Designing a minibinder against aminopyrimidine aminohydrolase

The target is aminopyrimidine aminohydrolase from Chloroflexota.

Target sequence: MMDNFSNFLRQENSVLWNLANSEHPFVKGLGDGSLSLDKFQYYLKQDYIFLFDYCKVLAIAASKSDSESMMSKWVTLLDETLNSEMDLHRNFCKDFGISEEELENTNAVSSTRDYTNFLLKNAENNSIESIAISLLPCQWGYSEIGKELFKKSSLNPDTFHYKWIESYNSQEYQEVTDWLITFVNSIGKNIDKDNVEILSELFKRGIEFEIDFWESAWLLKKN

Starting binder sequence: MLSSRLIFYIFVMLAAELFDLPEEEKEKYLSFFDEGKNLKEAFEKYVKVVMGKFLDDEFKKEMLKSIEGKSDEEVEEKLKEFIEALEEIVKKRR

Structure prediction before any mutation:
């Protein structure tokens, strides 16, 4: 029985977590203003098409809910992702002169495709608890990046670096993230040892996909 | 699948935690992959600079010898073994 299962998962994977959310050059470049525009635009396009599949995963989680109140929480997260977060990406692209048609016609590179396949396959075949664990690295990771970089940063508010950080430090994003963390913590209250190991491995794989997502954007990988 | 660059980063980050390296030194050592031409060169540079500060010359010689004449792929596999061992040590300290 674990009262803070999310913290356990993070601590078990602390080096990978820190690489994904603090030490990767993409993340450092967002925080210090050095990230180049071409890497940020690459990331935006890939993340936009990733988020559409992320929304499908959230819809599956909502359909698997066994109460109205649980379903409502998943729908709230879906709404934030589909209508707030994806709108942020459209607005960035508009500012950069990237049309909605170009954005929607983005082809997934291997890191994006492998990540969405991982999430969708897990969602289709496994429990709502497994879905929550698979999503937590992305949802919580971005929330942590936004919070930490906002505290440390002295960036010009007119930069895309600052605007990205501000958005993931928003109250709306934090509230849906906090709900997901709370749901994951509730899983730990009755979890047995074998399931701890299975879910910890799932969480670790999610972090590895996050890292590869940043790395592909950093290197501007074509495939 | 993690690239050789990321494998090197993970190794440096684990070692930094184990030895309580200052942030400035960690950042310097993380840059060695980008300064080198390949994983073997980055690891050699790391061993020569970092391990000379913290380990005796005999251990340093043994580490450099362990990769002598090896391919980048063989060095990568050796680093994965080190990472696995270091992860266990770091977990126990927490």
């Amino acid at each position: 029985m674990m009262d803070n299962f999310s913290n356990f998962l993070r601590q078990e994977n602390s080096v990978l977590w820190n690489l994904a959310n603090s030490e990767h050059p993409f993340v450092k470049g967002l925080g210090d203003g050095s990230l180049s525009l071409d890497k940020f635009q690459y990331y935006l396009k890939q993340d936009y098409i990733f988020l559409f599949d992320y929304c499908k995963v959230l819809a599956i989680a909502a359909s698997k809910s066994d109460s109205e109140s649980m379903m409502s929480k998943w729908v709230t997260l879906l709404d934030e992702t589909l209508n707030s977060e994806m709108d942020l990406h459209r607005n960035f692209c508009k500012d950069f002169g990237i049309s909605e048609e170009e954005l929607e016609n983005t082809n997934a590179v291997s890191s994006t495709r492998d990540y969405t396949n991982f999430l969708l396959k897990n969602a289709e075949n496994n429990s709502i608890e497994s879905i929550a664990i698979s999503l937590l690295p992305c949802q919580w990771g971005y929330s942590e990046i936004g919070k930490e970089l906002f505290k440390k940063s002295s960036l010009n508010p007119d930069t895309f670096h600052y605007k990205w950080i501000e958005s993931y430090n928003s109250q709306e994003y934090q509230e849906v993230t906090d709900w997901l963390i709370t749901f994951v913590n509730s899983i730990g209250k009755n979890i047995d040892k074998d399931n701890v190991e299975i879910l910890s491995e799932l969480f670790k794989r999610g972090i590895e996909f996050e890292i590869d997502f940043w790395e592909s954007a950093w290197l501007l990988k074509k495939n | 699948m993690l690239s050789s660059r990321l494998i090197f980063y993970i190794f440096v980050m684990l070692a930094a935690e184990l030895f309580d390296l200052p942030e400035e030194e960690k950042e310097k050592y993380l840059s060695f992959f980008d300064e080198g031409k390949n994983l073997k060169e980055a690891f050699e540079k790391y061993v020569k600079v970092v391990m000379g500060k913290f380990l005796d010359d005999e251990f340093k010689k043994e580490m450099l010898k362990s990769i002598e004449g090896k391919s980048d792929e063989e060095v990568e596999e050796k680093l994965k073994e080190f990472i696995e061992a270091l992860e266990e040590i770091v977990k126990k300290r927490r």

Every structure and outcome here is a computed prediction, untested by experiment.

Judge the mutant that changes the binder's Leu6 to Val: does predicted binding to the target drop? No, it climbs. Position 6 lies in the binder's first helix, and both side chains rest against the target's Ile211 and Glu215. Valine keeps these partners with one carbon fewer, and the binder's Arg5 gains a contact with the target's Pro25. The shorter nonpolar side chain may let the helix settle more closely against the target. This mutant becomes the parent, the design on which further substitutions are made.

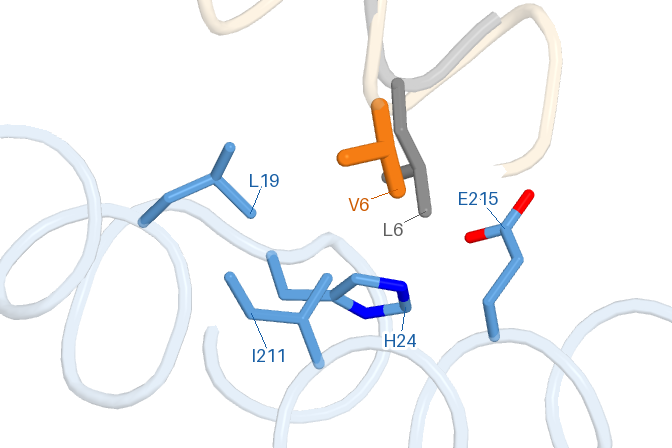
Leu6 to Val beside the target's Leu19, His24, Ile211 and Glu215, with the old side chain in gray, the new one in orange and target residues in blue. In every panel, a dashed line is a polar contact in that particular model; only those that persist from model to model count as bonds in the text.

If Arg5 to Met, Lys91 to Pro and Arg94 to Lys were the only differences from the parent, would predicted binding remain the same? No, it would decrease sharply. In the parent, Arg5 forms a salt bridge with the target's Glu215 and touches its Pro25. At the binder's other end, Lys91 in the fifth helix grazes the target's Glu12, while Arg94 hydrogen-bonds to the target's Ser14 and Gln11 backbone. The mutant cannot be placed on the target with confidence, so its contacts are unknown. Methionine has no charge, proline disrupts helices and lysine offers fewer hydrogen bonds than arginine, but the loss cannot be assigned to any one of them. The parent stays.

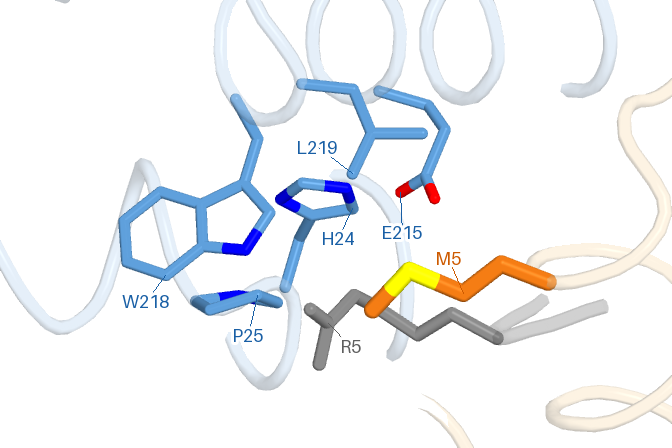
Arg5 to Met, with the target's His24, Pro25, Glu215, Trp218 and Leu219.

What does Met13 to Tyr do to the predicted strength of the complex? It weakens it. From the first helix, Met13 lies across the target's Val15, Asn18, Leu19 and Glu23. Tyrosine loses Leu19, suggesting that a rigid ring follows this surface less well than a flexible chain. The binder also loses the contact of Arg5 with the target's Pro25 and the salt bridge from Lys26 to the target's Glu23. It gains a contact from Arg5 to the target's Leu219 and a salt bridge from Glu87 to the target's Lys204, which apparently do not compensate. Met13 is kept.

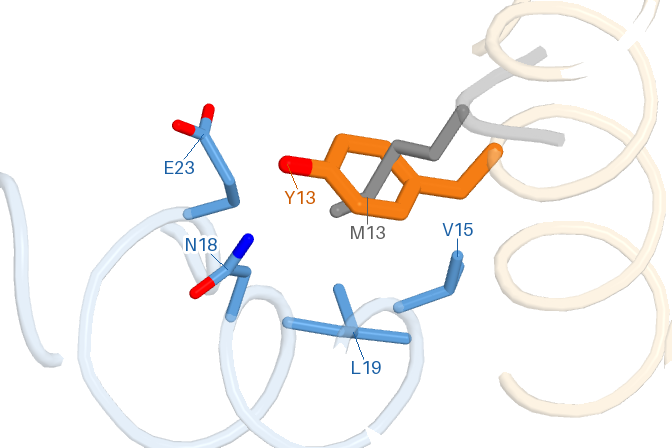
Met13 to Tyr, with the target's Val15, Asn18, Leu19 and Glu23.

After Glu87 to Leu, is the binder expected to hold the target more or less avidly? Less avidly, it seems. Neither side chain at this position in the fifth helix keeps a persistent contact with the target, so the contacts do not explain the result. Glu87 did reach the target's Lys204 in the previous mutant, and its negative charge may offer a loose attraction that leucine cannot. The substitution is dropped.

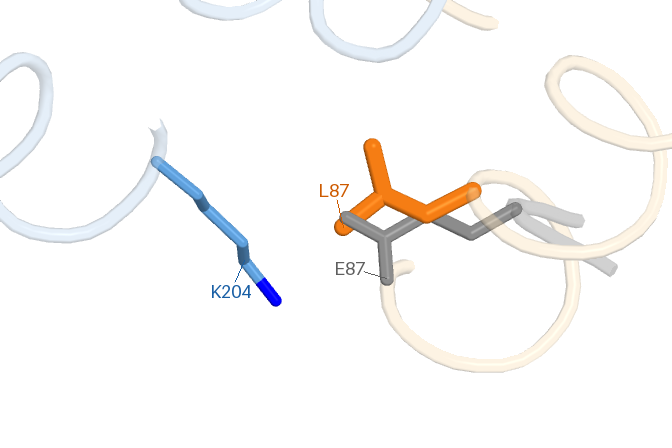
Glu87 to Leu, with the target's Lys204.

Does Arg5 to Gln weaken the modelled interaction between binder and target? Yes, it weakens it. Glutamine still lies against the target's Glu215, but being neutral it cannot form the salt bridge, and it trades the target's Pro25 for Leu219. The binder's Met13 also leaves the target's Val15, while its Leu2 and Glu87 pick up the target's Asp212 and Lys204, respectively. The likeliest reading is that this acidic part of the target favors a positive charge at position 5. Arg5 stays.

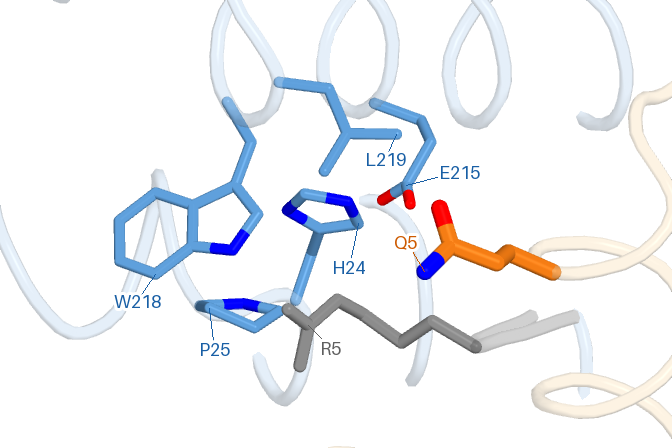
Arg5 to Gln, with the target's His24, Pro25, Glu215, Trp218 and Leu219.

Judge the Glu17 to Pro mutant: does computed binding drop? Yes, it drops. Glu17, in the first helix, only brushes the target's Ser14 and Val15, and proline gives up even that. The binder's Arg94 also loses its hydrogen bond to the target's Ser14. Proline lacks the backbone amide hydrogen that a helix uses for its own bonding, so it may distort this stretch and disturb neighboring contacts. The parent is unchanged.

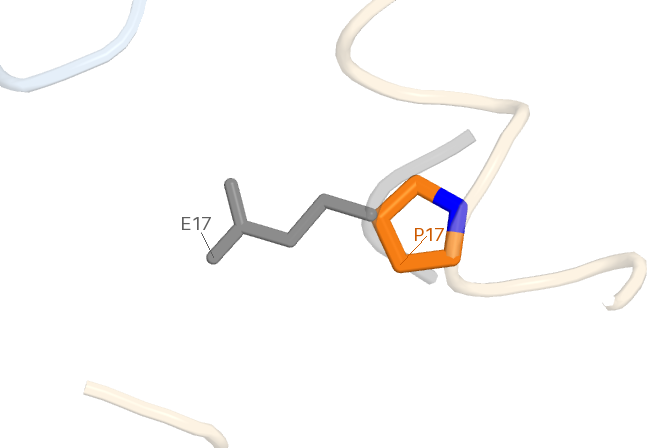
Glu17 to Pro, with the old binder laid onto the new pose and no target residue near enough to be drawn.

If Ser3 to Glu were the only difference from the parent, would predicted binding remain the same? No, it would decrease. Ser3, in the loop before the first helix, touches the target's Glu215 and hydrogen-bonds to it. Glutamate stays in contact but loses that bond, instead forming a salt bridge with the target's Lys221, and the binder's Arg5 comes away from the target's Pro25. Placing a negative charge beside Glu215 probably costs more than the new salt bridge returns. Ser3 is retained.

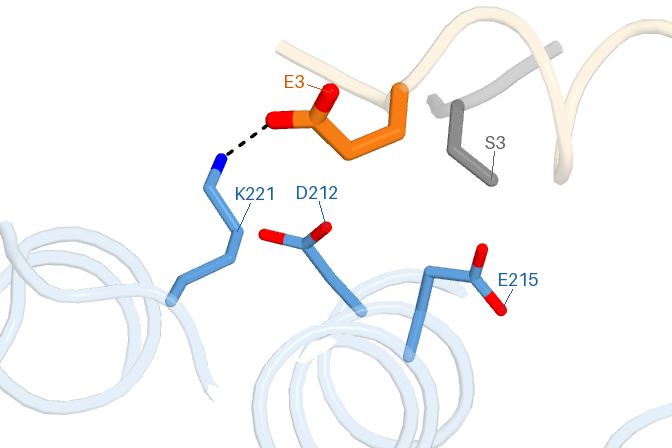
Ser3 to Glu, with the target's Asp212, Glu215 and Lys221.

What do Arg5 to Phe, Leu30 to Tyr and Arg94 to Trp together do to the predicted strength of the complex? They weaken it greatly. Aromatic rings replace the arginine paired with the target's Glu215, the second-helix leucine resting on the target's Glu23, and the arginine bonded to the target's Gln11 and Ser14. No reliable binding arrangement emerges for the mutant. The loss at position 5 agrees with the glutamine result, but these three substitutions cannot be weighed separately. None is carried forward.

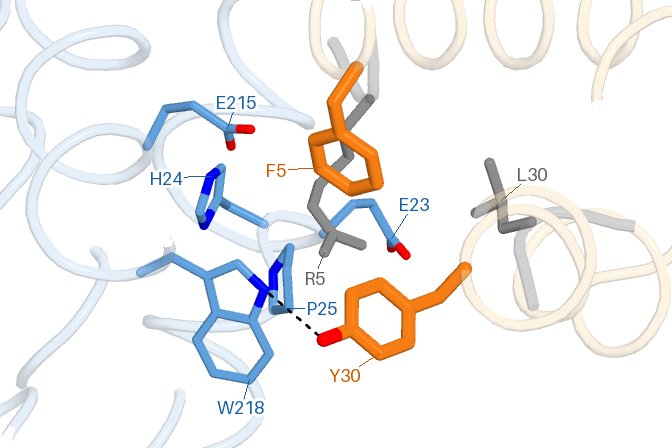
Arg5 to Phe and Leu30 to Tyr, with the target's Glu23, His24, Pro25, Glu215 and Trp218.

After Lys26 to Ile, is the binder expected to hold the target more or less avidly? More avidly, it seems. Lys26, in the second helix, forms a salt bridge with the target's Glu23, whereas isoleucine makes no lasting target contact in this model. The binder's Met13 also loses the target's Val15, so the contacts do not account for the gain. An exposed salt bridge can be worth little once the cost of shedding water and immobilizing a long side chain is paid, and that may apply here. This mutant becomes the parent.

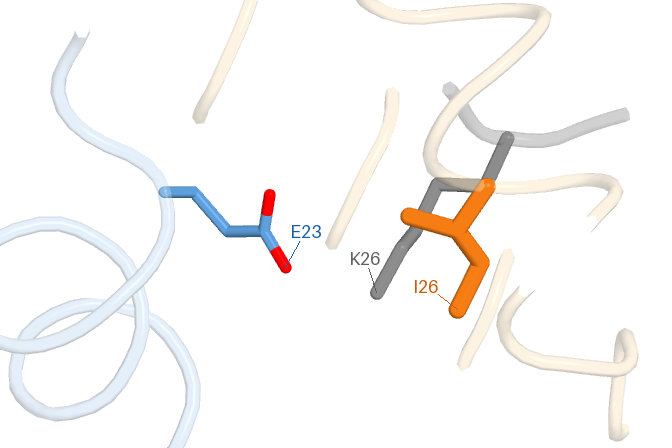
Lys26 to Ile, with the target's Glu23.

Does Met13 to Ala weaken the modelled interaction? Yes, it does. In this parent, methionine covers the target's Asn18, Leu19 and Glu23, while alanine's single methyl group only skims the target's Val15 and Leu19. The binder shifts position: its Ser3 lets go of the target's Glu215, its Arg5 moves from the target's Pro25 to Leu219, and its Leu2 meets the target's Glu208 and Asp212. Taken with the tyrosine result, this suggests that position 13 needs both reach and flexibility. Met13 is kept again.

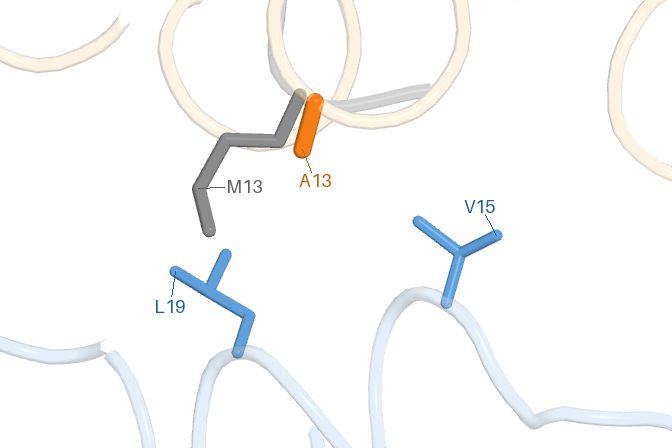
Met13 to Ala, with the old binder laid onto the new pose and the target's Val15 and Leu19 drawn.

Judge the mutant combining Tyr9 to Leu, Tyr46 to Phe and Leu55 to Gly: does predicted binding drop? No, it climbs. Only position 9, in the first helix, touches the target. Tyrosine lies on the target's Leu19 and Pro25, and leucine keeps just Leu19, a natural nonpolar partner. Positions 46, in the third helix, and 55, in a loop, could act through the binder's own fold, so no single substitution can take the credit.

Elsewhere, the binder's Leu2 gains the target's Glu208, its Arg5 exchanges the target's Pro25 for Leu219, and its Glu27 approaches the like-charged Asp212's counterpart near the target's N-terminus, Asp32. The binder's Ser3 loses its hold on the target's Glu215. Both that bond and the Pro25 contacts therefore look dispensable. All three substitutions enter the parent.

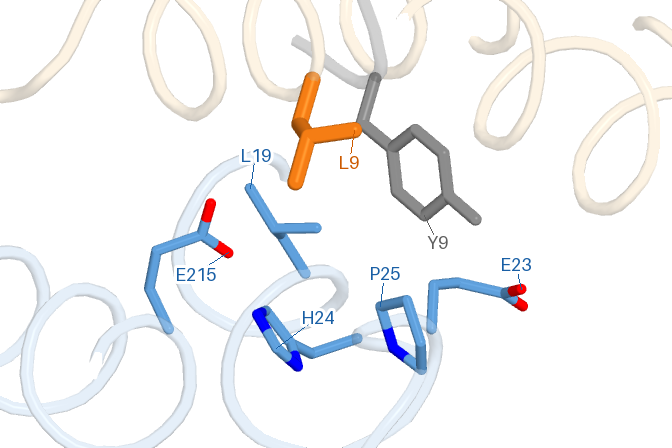
Tyr9 to Leu, with the target's Leu19, Glu23, His24, Pro25 and Glu215.

If Val6 to Thr were the only difference from the parent, would computed binding remain the same? No, it would decrease. Threonine has nearly the shape of valine, with a hydroxyl in place of one methyl group. It keeps the target's Ile211 but loses Glu215. A polar group is probably a poor match for this nonpolar contact, and of the three residues tried here, the compact and wholly nonpolar valine fares best. Val6 stays.

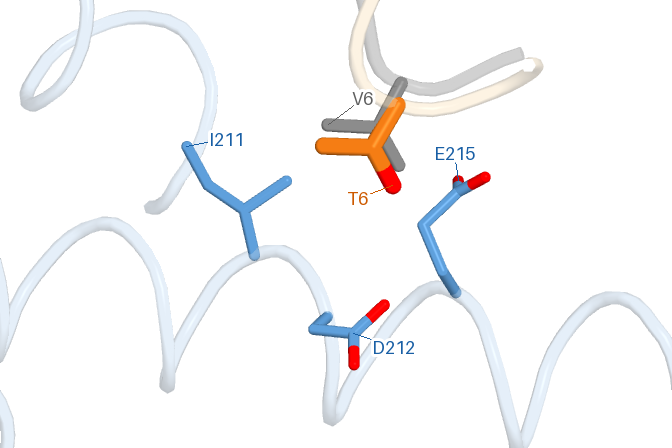
Val6 to Thr, with the target's Ile211, Asp212 and Glu215.

What does Leu14 to Ala do to the predicted strength of the complex? It strengthens it. Alanine at this first-helix position still touches the target's Val15, as leucine did. The binder's Glu17 now hydrogen-bonds to the target's Ser14 and its Lys91 settles against the target's Glu12, although its Arg5 leaves the target's Leu219. Removing bulk may let these neighboring surfaces draw together. This mutant becomes the parent.

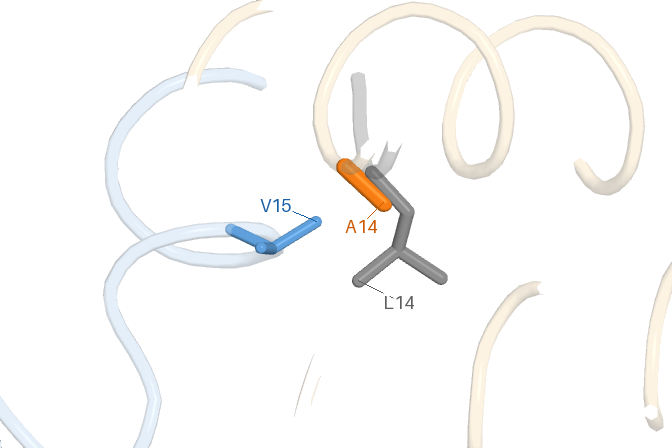
Leu14 to Ala, with the target's Val15.

After Leu30 to Met, is the binder expected to hold the target more or less avidly? Far less avidly, it seems. Leu30 rests against the target's Glu23, and methionine does not maintain that contact. Other interactions present in this parent go too: the binder's Ile26 leaves the target's Glu23, the binder's own Glu23 loses a salt bridge to the target's Lys28, and Arg5 no longer lies snugly along the target's Glu215. Leucine's branched shape may brace the second helix against the target in a way that an unbranched chain cannot. Leu30 is kept.

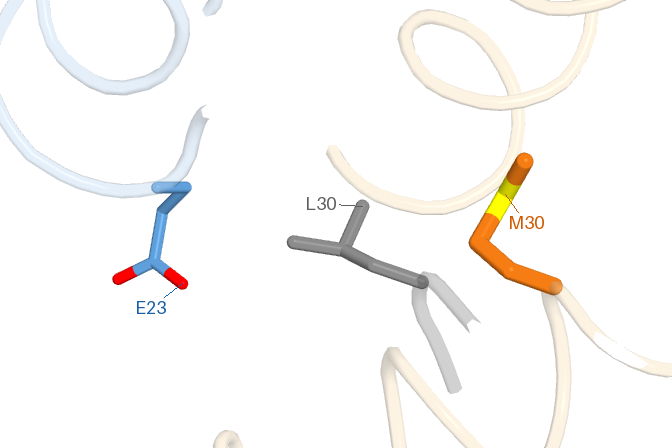
Leu30 to Met, with the target's Glu23.

Does Leu30 to Met, combined with Lys37 to Glu and Phe54 to Val, weaken the modelled interaction? Yes, severely. Position 30 again loses the target's Glu23, while positions 37, in a loop, and 54, in the third helix, have no regular target partner before or after. The binder's Met13 loses the target's Asn18 and Leu19, and its Glu17 loses the bond to the target's Ser14. New contacts from the binder's Leu2, Ile10 and Glu84 to the target's Asp212, Leu19 and Lys204, respectively, do not make up for this. Leu30 to Met caused a large predicted loss by itself, and the added substitutions fail to rescue it. The parent stands.

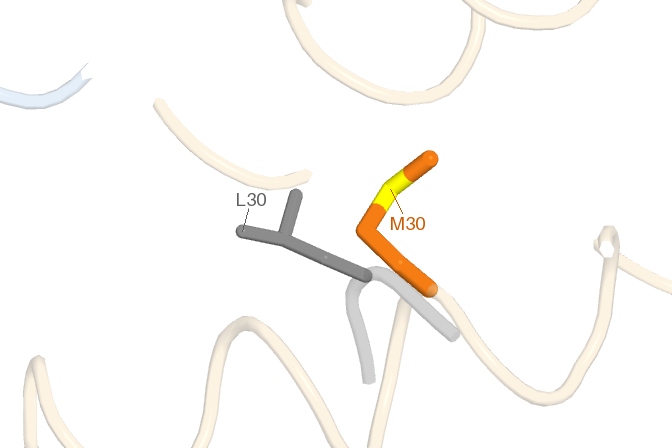
Leu30 to Met, with the old binder laid onto the new pose and no target residue close enough to appear.

The best design overall is thus the one reached with Leu14 to Ala, which also carries Leu6 to Val, Lys26 to Ile, Tyr9 to Leu, Tyr46 to Phe and Leu55 to Gly. It is predicted to bind far better than the starting design, with a confidently modelled interface.

Final binder sequence: MLSSRVIFLIFVMAAAELFDLPEEEIEKYLSFFDEGKNLKEAFEKFVKVVMGKFGDDEFKKEMLKSIEGKSDEEVEEKLKEFIEALEEIVKKRR

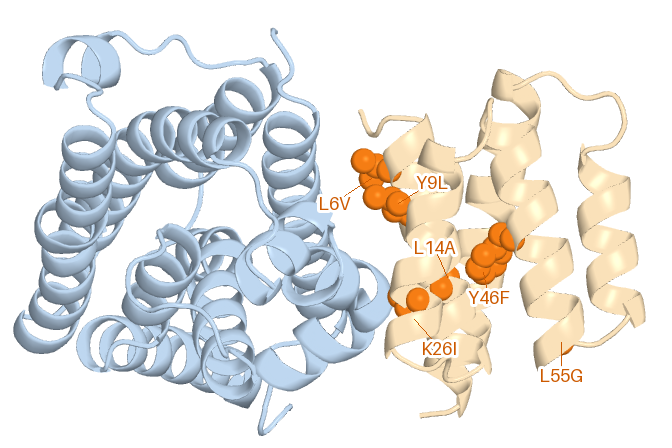
The whole final complex, with the target in pale blue, the binder in pale orange and the side chains that differ from the start as orange spheres.

For this target, the predictions favor a first helix with nonpolar side chains of carefully matched size. The binder's Val6 meets the target's Ile211 and Glu215, the long, flexible Met13 spans Asn18, Leu19 and Glu23, and the small Ala14 fits against Val15. Leu9 and Ile10 add contacts with the target's Leu19 and Leu16, though neither is tested alone. In the second helix, the predictions favor branched nonpolar residues, Ile26 and especially Leu30, against the target's Glu23.

Around these, the favored polar contacts run from the binder's Arg5 to the target's Glu215 and from its Glu17 to the target's Ser14. In the final model, the binder's Lys91 and Arg94 also form salt bridges with the target's Glu12, and its Glu87 touches the target's Val15. The predictions argue against a neutral residue at binder position 5, a negative charge at 3, a hydroxyl at 6, tyrosine or alanine at 13, proline at 17, methionine at 30 and leucine at 87.